Student: The target is a SiaC family regulatory phosphoprotein domain-containing protein from Alphaproteobacteria, possibly just one domain of it.

Its sequence: MTNLNIVATSRTPKITFKTKAGTLLIEGESYPEDVTGFYDPVFAAVNDYLKSPDAKLDVDIKLIYFNSSSARALMELLDMMDAAGAEGARVSIRWYCDGDDDITREFAEDISADIEHISIDIFELTRDD

The starting binder, a 63-residue minibinder: NELLRRLRRAARRVYELYRRIVDEIRRTDDPDVRRRDFRRIRRLIQGLLNYVAYVVYRLEKRQ

The predicted pose of the binder on its target:
Amino acid sequence: MTNLNIVATSRTPKITFKTKAGTLLIEGESYPEDVTGFYDPVFAAVNDYLKSPDAKLDVDIKLIYFNSSSARALMELLDMMDAAGAEGARVSIRWYCDGDDDITREFAEDISADIEHISIDIFELTRDD
Amino acid sequence: NELLRRLRRAARRVYELYRRIVDEIRRTDDPDVRRRDFRRIRRLIQGLLNYVAYVVYRLEKRQ
């Protein structure tokens, strides 16, 4: 059971996965040159964590921008979590969208409507600047 | 054909929002407002592309 910490870059988000607390934070912008290389460790860590009986995971998604390959990676991650939810894992997702980004909010709402066994709640992202 | 209806709705909303932002750009000389508004257009275009990816992903899963 290993934590995962990835430092943000200009093209990739910060990843903070605290396995003892059961928390996952994805924060920043996502335009990786190698989307598979960046996200596969995240998929593996989350998948491994959710195989534990009665696993509980709280997820915060704070993506300002993300490209289409990252959108696909995110959908794959959410489907993985939903499948684990069907097997008894307790996953709660808070998806933060910029208040001026109606299209991304609608995208998140449509994904949430397609998810069956975990919860996704959508919040307004508050900027400090 | 629900996925295509969702995409059409998203495209229509992107066009409507784009038009409003362009109108604001035309009304102002404030370079900070214009810079913000160009960033908003970039976000709208990326959002529509992400919606296309969502539709493709779901069609692949339904096969």
């Amino acid at each position: 059971m290993t934590n995962l910490n990835i430092v943000a870059t200009s093209r990739t988000p910060k990843i903070t996965f605290k396995t003892k607390a059961g928390t996952l934070l994805i924060e920043g912008e996502s335009y990786p040159e190698d989307v598979t290389g960046f996200y596969d460790p995240v998929f593996a860590a989350v998948n491994d964590y959710l195989k534990s009986p009665d696993a509980k995971l709280d997820v915060d998604i704070k993506l300002i921008y993300f490209n289409s390959s990252s959108a696909r990676a995110l959908m794959e991650l959410l489907d993985m979590m939903d499948a684990a939810g069907a097997e008894g894992a307790r996953v709660s997702i808070r998806w933060y969208c910029d208040g001026d980004d109606d299209i991304t909010r609608e995208f998140a709402e449509d994904i949430s409507a397609d998810i069956e066994h975990i919860s996704i709640d959508i919040f307004e992202l508050t900027r400090d600047d | 054909n629900e996925l295509l209806r969702r995409l059409r709705r998203a495209a229509r909303r992107v066009y409507e929002l784009y038009r409003r932002i362009v109108d604001e750009i035309r009304r102002t000389d404030d370079p900070d407002v214009r810079r913000r508004d160009f960033r908003r257009i970039r976000r709208l275009i990326q959002g529509l592309l992400n919606y296309v990816a969502y539709v493709v992903y779901r069609l692949e899963k339904r096969q």

What is the site like?

Tutor: It spans two helical stretches of the target, around S68 to D79 and D102 to D114, plus nearby loops. It mixes acidic side chains with hydrophobic ones such as M75, I103 and F107. Every structure and outcome here is computed, and none is measured.

Student: The first design makes R6->H, L17->N and Q46->Y. In the binder's first helix, R6 forms a salt bridge with the target's D114 and L17 rests on I103; in its second, Q46 lies against N67. Can these mutations be regarded as beneficial?

Tutor: No, they are predicted to be detrimental. H6 hydrogen-bonds to D110, N17 has no steady partner, and Y46 lies against Y65. The binder's L49 and N50 each lose a hydrogen bond to S68. Any of the mutations could be responsible, and the starting binder remains the parent.

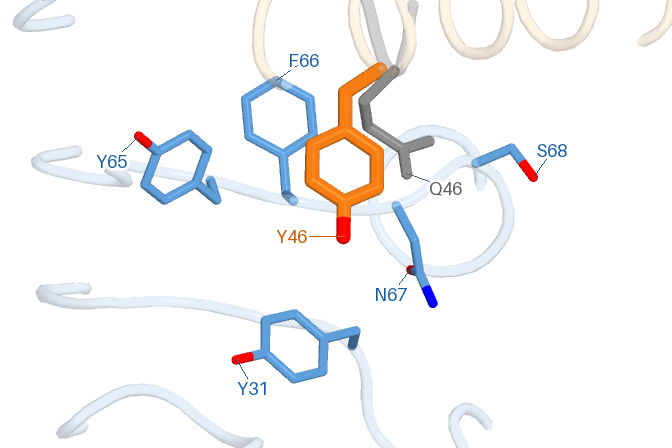
Q46->Y near the target's Y65, N67 and S68, with the old side chain gray, the new one orange and target residues blue. Only one of the repeated predictions is pictured each time, with dashes for its possible hydrogen bonds; only those that persist from model to model count as bonds in the text.

Student: Binder G47, in the second helix, only grazes I103. Would G47->R tighten or loosen the grip?

Tutor: Tighten it, by prediction. R47 presses against D101 and I103 and forms a salt bridge with D101. Arginine plausibly suits this spot because its long stem covers hydrophobic surface while its tip meets an acid. Elsewhere, binder R6 gains a bridge to D110, though R43 loses one to D98. This becomes the parent.

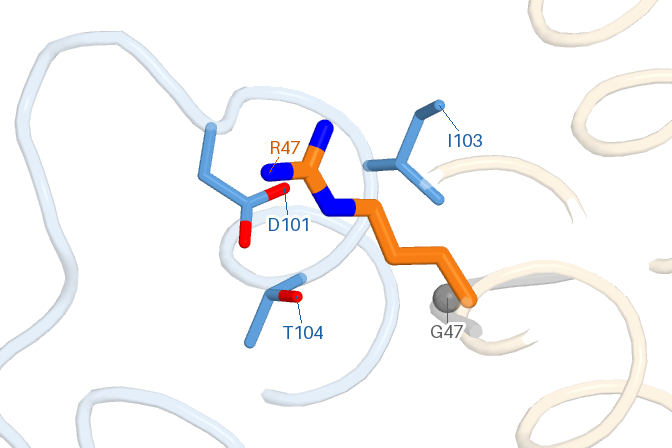
G47->R beside the target's D101, I103 and T104.

Student: Binder R6 now bridges both D110 and D114. Is R6->K an upgrade over the parent?

Tutor: No, it's a predicted downgrade. K6 holds D110 but loses D114. Arginine's broad charged tip may span neighboring acids better than lysine's compact one.

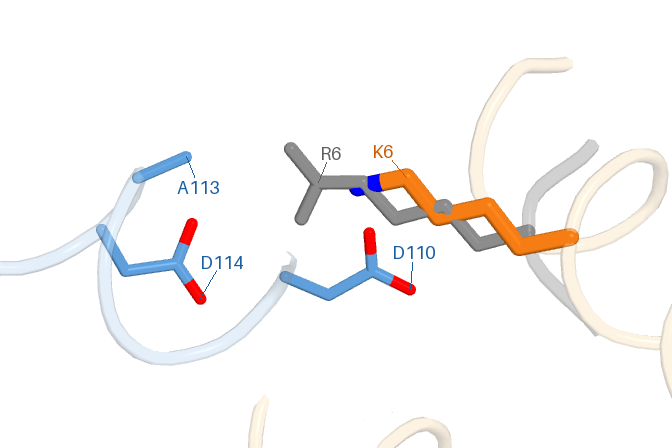
R6->K near the target's D110, A113 and D114.

Student: Rate N1->S, at the binder's tip, where N1 has no steady target contact.

Tutor: Neutral, most likely, in the model. Serine finds no partner either, so the parent stays.

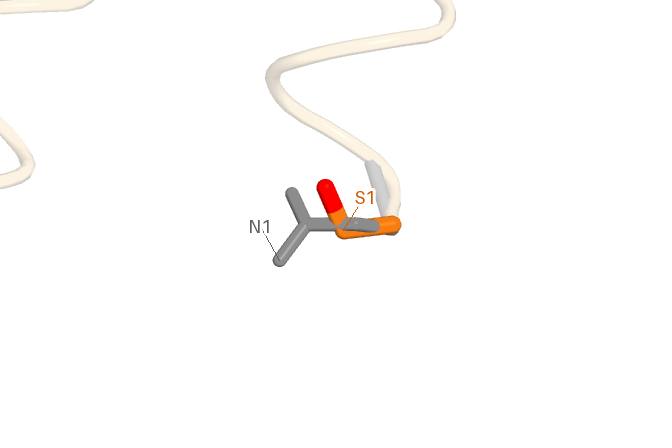
N1->S, with no target residue close enough to draw.

Student: Binder L17 brushes I103. N50 hydrogen-bonds to the backbone of F66 and S68 and to the S68 side chain, and nestles against F66 and A71. E60 pairs with R72. Can L17->F, N50->Y and E60->R be regarded as beneficial?

Tutor: No, they are predicted to be severely detrimental, and the binder has no reliable placement. Tyrosine may be too bulky to replace asparagine's close hydrogen bonding, and R60 would face another positive charge, but neither explanation is isolated.

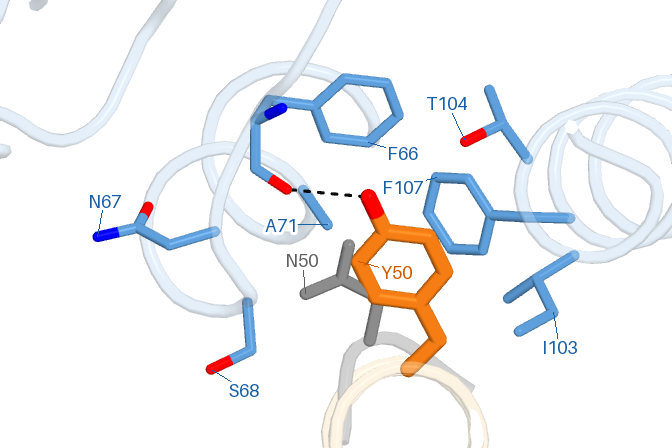
N50->Y among the target's F66, N67, S68, A71 and F107.

Student: On the binder's second helix, L49 makes a backbone hydrogen bond to S68. Y54 sits against M75, F107, D110 and I111 and hydrogen-bonds to D114. Y57 lies along R72, M75, E76 and D79, hydrogen-bonding to D79. Would L49->P, Y54->R and Y57->R tighten or loosen the grip?

Tutor: Loosen it greatly, the prediction says, leaving no dependable bound structure. Proline tends to break helices, and both aromatic rings are gone, so there are several possible causes.

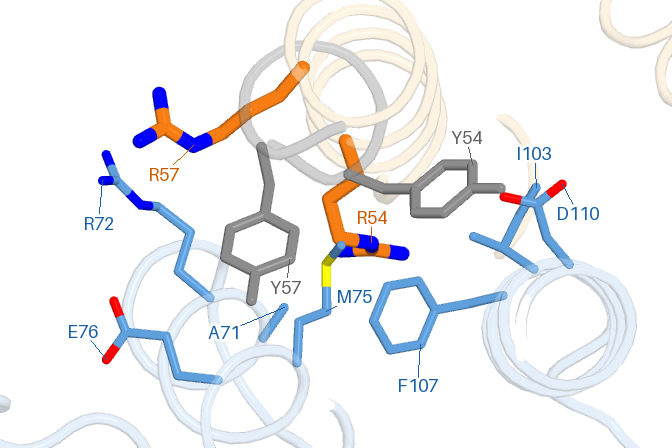
Y54->R and Y57->R near the target's R72, M75, E76, F107 and D110.

Student: Binder R13 bridges D102 and leans on I103, while Y54 and E60 have the contacts just described. Is R13->M with Y54->H and E60->L an upgrade?

Tutor: No, it's a large predicted downgrade, and how the binder would sit is uncertain. The mutations remove charges that pair with the target and shrink the ring at 54. Their shares can't be separated.

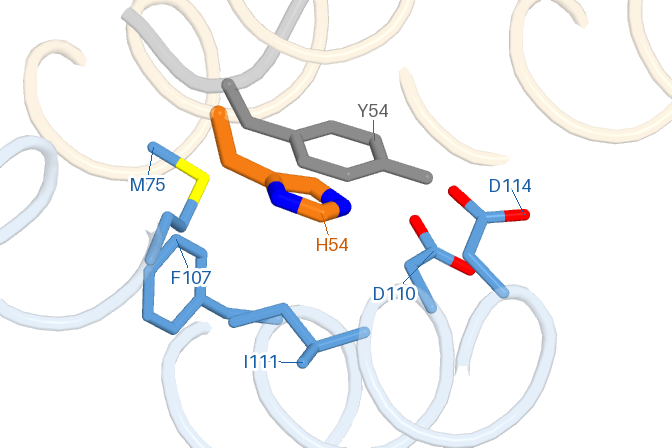
Y54->H near the target's M75, F107, D110, I111 and D114.

Student: Rate R6->Y, replacing the binder arginine that bridges D110 and D114.

Tutor: Very harmful, most likely, as modelled. Y6 touches D114 but cannot form a salt bridge. Binder R13 shifts from D102 to D110, and E16 ends up near the like-charged E106. Losing the positive charge probably contributes, though lysine and tyrosine also differ in shape, and the bulky ring may unsettle this helix's placement.

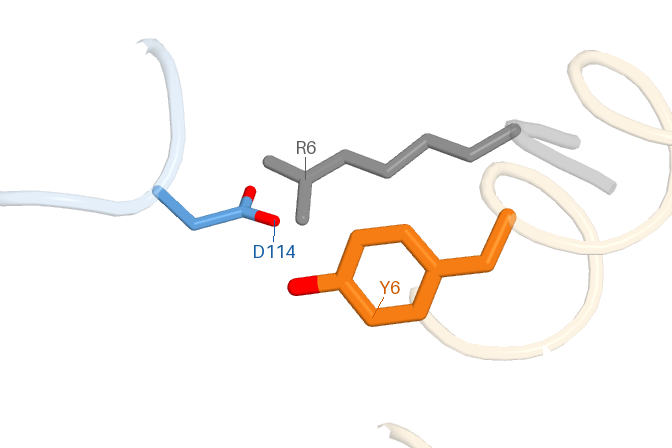
R6->Y near the target's D114, with the old binder overlaid on the new pose.

Student: Can Y54->T alone be regarded as beneficial? That is the binder tyrosine against M75, F107, D110 and I111.

Tutor: No, it is predicted to be highly detrimental, with no trustworthy pose. Threonine has a hydroxyl too, but is presumably too short to fill the hydrophobic patch or reach D114. Losing Y54 could therefore be enough to explain the designs with arginine or histidine there.

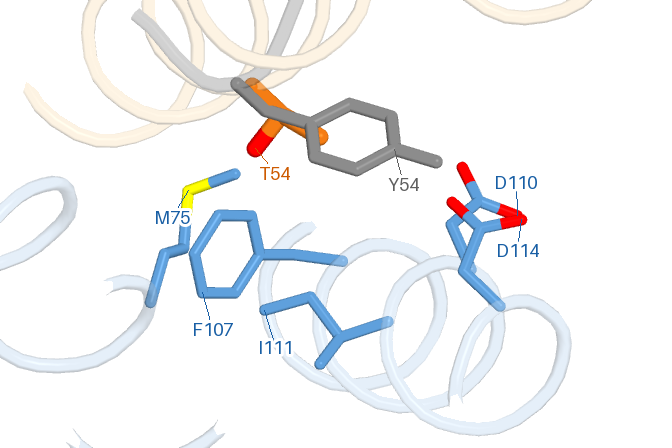
Y54->T facing the target's M75, F107, D110, I111 and D114.

Student: Binder A10 has no steady contact, L17 brushes I103, and A53 touches S68. Would A10->V, L17->K and A53->V tighten or loosen the grip?

Tutor: They are expected to tighten it. V10 meets I103 and E106, K17 bridges D102 while resting on I103, and V53 reaches R72 as well as S68. Binder V14 also settles on I103, although R6 loses its bridge to D110 and L49 its hydrogen bond to S68. The valines may fill small gaps while lysine complements an acid, but the credit is shared. All are carried into the new parent.

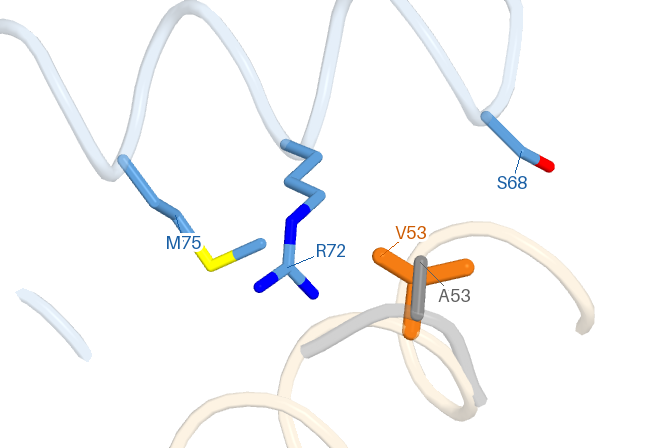
A53->V beside the target's S68, R72 and M75.

Student: Binder Y18, in the first helix, has no steady target contact. Is Y18->R an upgrade?

Tutor: No, it's a sideways move in the prediction. R18 finds no partner, and extra positive charge seems to offer little without one. The parent stays.

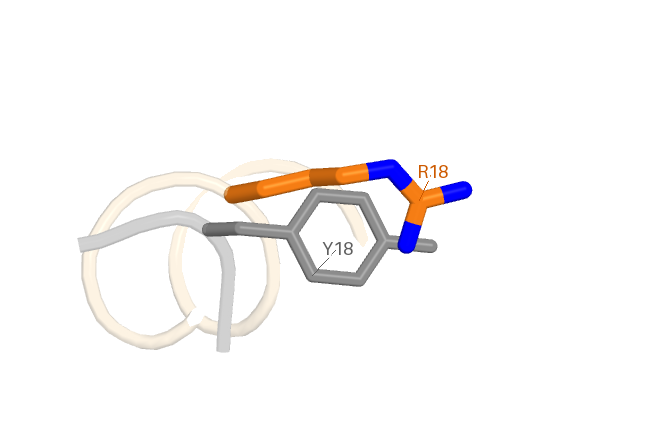
Y18->R, with no target residue within drawing range.

Student: In this parent, binder R6 only skims D110 and D114. Rate R6->E.

Tutor: Harmful, most likely, by computation. E6 sits near the target's E106 and D110, which probably repel it. Even a loosely engaged position can feel the surrounding charge.

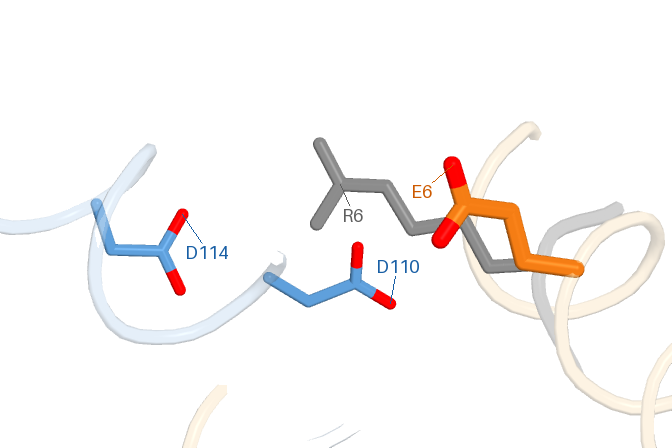
R6->E near the target's D110 and D114.

Student: Binder N1 and the first helix's E24 have no steady contacts, while R58, in the second helix, lies against D114 and forms a salt bridge with it. Can N1->S, E24->R and R58->M be regarded as beneficial?

Tutor: No, they are predicted to be inconsequential. S1 and R24 stay clear of the target, and M58 still lies against D114. The salt bridge appears dispensable in this combination, but the mutations aren't kept.

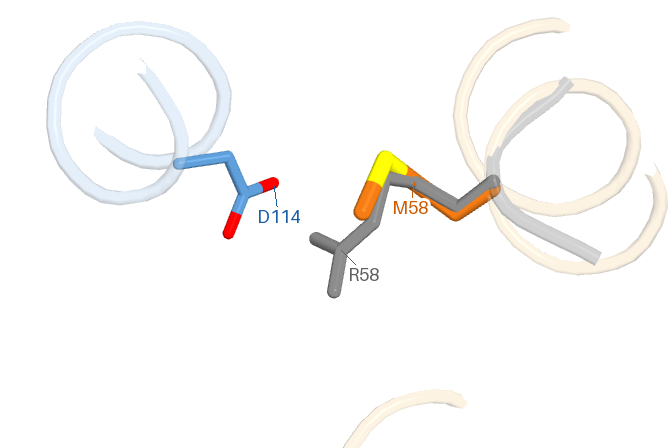
R58->M beside the target's D114.

Student: Would R6->K tighten or loosen the grip in the current parent, where R6 makes only glancing contact with D110 and D114?

Tutor: Neither, likely, as predicted. K6 bridges D110, as it did before. The earlier parent had an arginine spanning both acids, whereas this one seemingly has less to lose. The parent keeps R6.

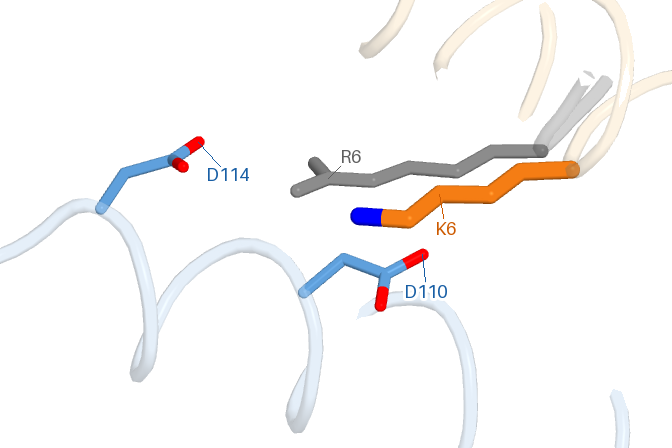
R6->K near the target's D110 and D114.

Student: Binder D29 sits in a loop without steady target contact. Is D29->G an upgrade?

Tutor: No, it's a predicted sideways move. Glycine makes no contact either, and the parent is unchanged.

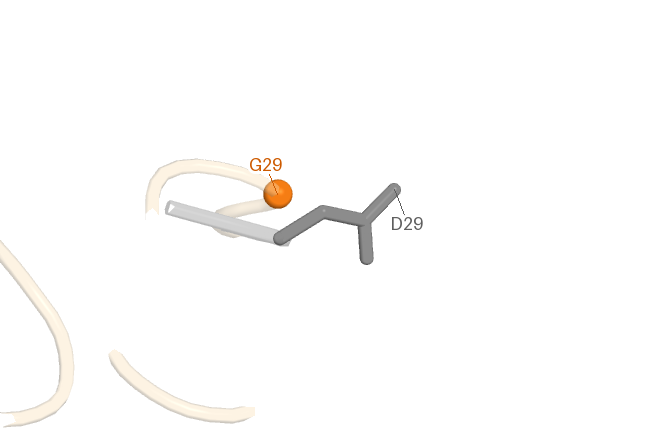
D29->G, with no target residue near enough to show.

Student: Rate Y18->R, R58->M and R62->M together. Binder R58 bridges D114, while Y18 and R62, near the end of the second helix, have no steady partners.

Tutor: Very harmful, most likely, in the model. None of the new side chains holds the target. Binder V10 loses E106, R13 loses I103, and Q46 loses its hydrogen bond to S68. Since Y18->R and R58->M were each tolerated in other designs, the cause may be R62->M or the combination. The old contacts don't explain so large a drop.

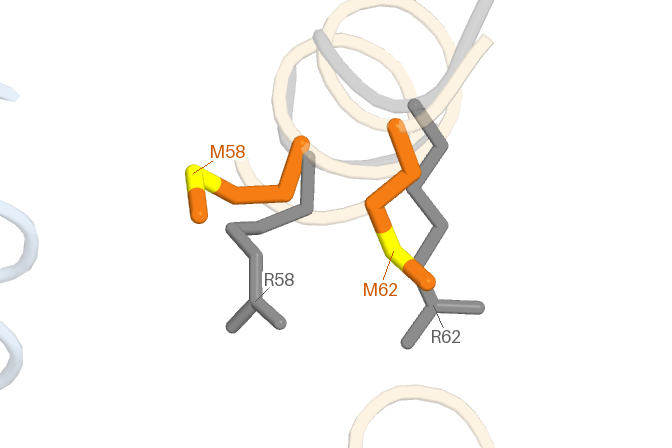
R58->M and R62->M, with the old binder overlaid on the new pose and no target residue close enough to draw.

Student: Which design comes out best overall?

Tutor: The one carrying G47->R, A10->V, L17->K and A53->V. It is predicted to bind far better than the start, with a confidently modelled interface.

Its sequence: NELLRRLRRVARRVYEKYRRIVDEIRRTDDPDVRRRDFRRIRRLIQRLLNYVVYVVYRLEKRQ

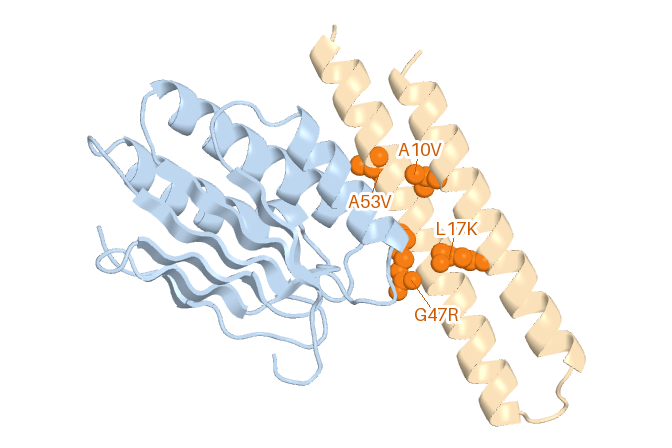
The final complex, with the target pale blue, the binder pale orange and side chains that differ from the start as orange spheres.

Student: What does this target want from a binder?

Tutor: The predictions favor a second helix with tyrosine at 54, covering the target's M75, F107 and I111 and reaching D114. Around it, N50 hydrogen-bonds to the backbone at F66 and S68, Y51 meets F107 and D110, and Y57 meets M75 and D79, though none of those was mutated alone.

They also favor hydrophobic cover for I103, with positive tips on the nearby acids. R47 to D101 has the clearest support, joined by R13 and K17 to D102 and R9 to E106. Valines at 10 and 53 fit as part of a favorable group, and E60 complements the target's R72.

The predictions disfavor a small side chain at 54, and an acid or aromatic ring at 6, where a positive charge fares best. Proline in the contact helix, bulk at 50 and stripping both R58 and R62 are suspect, though only seen in combinations. Single mutations at 1, 18 and 29, away from the target, are expected to change little.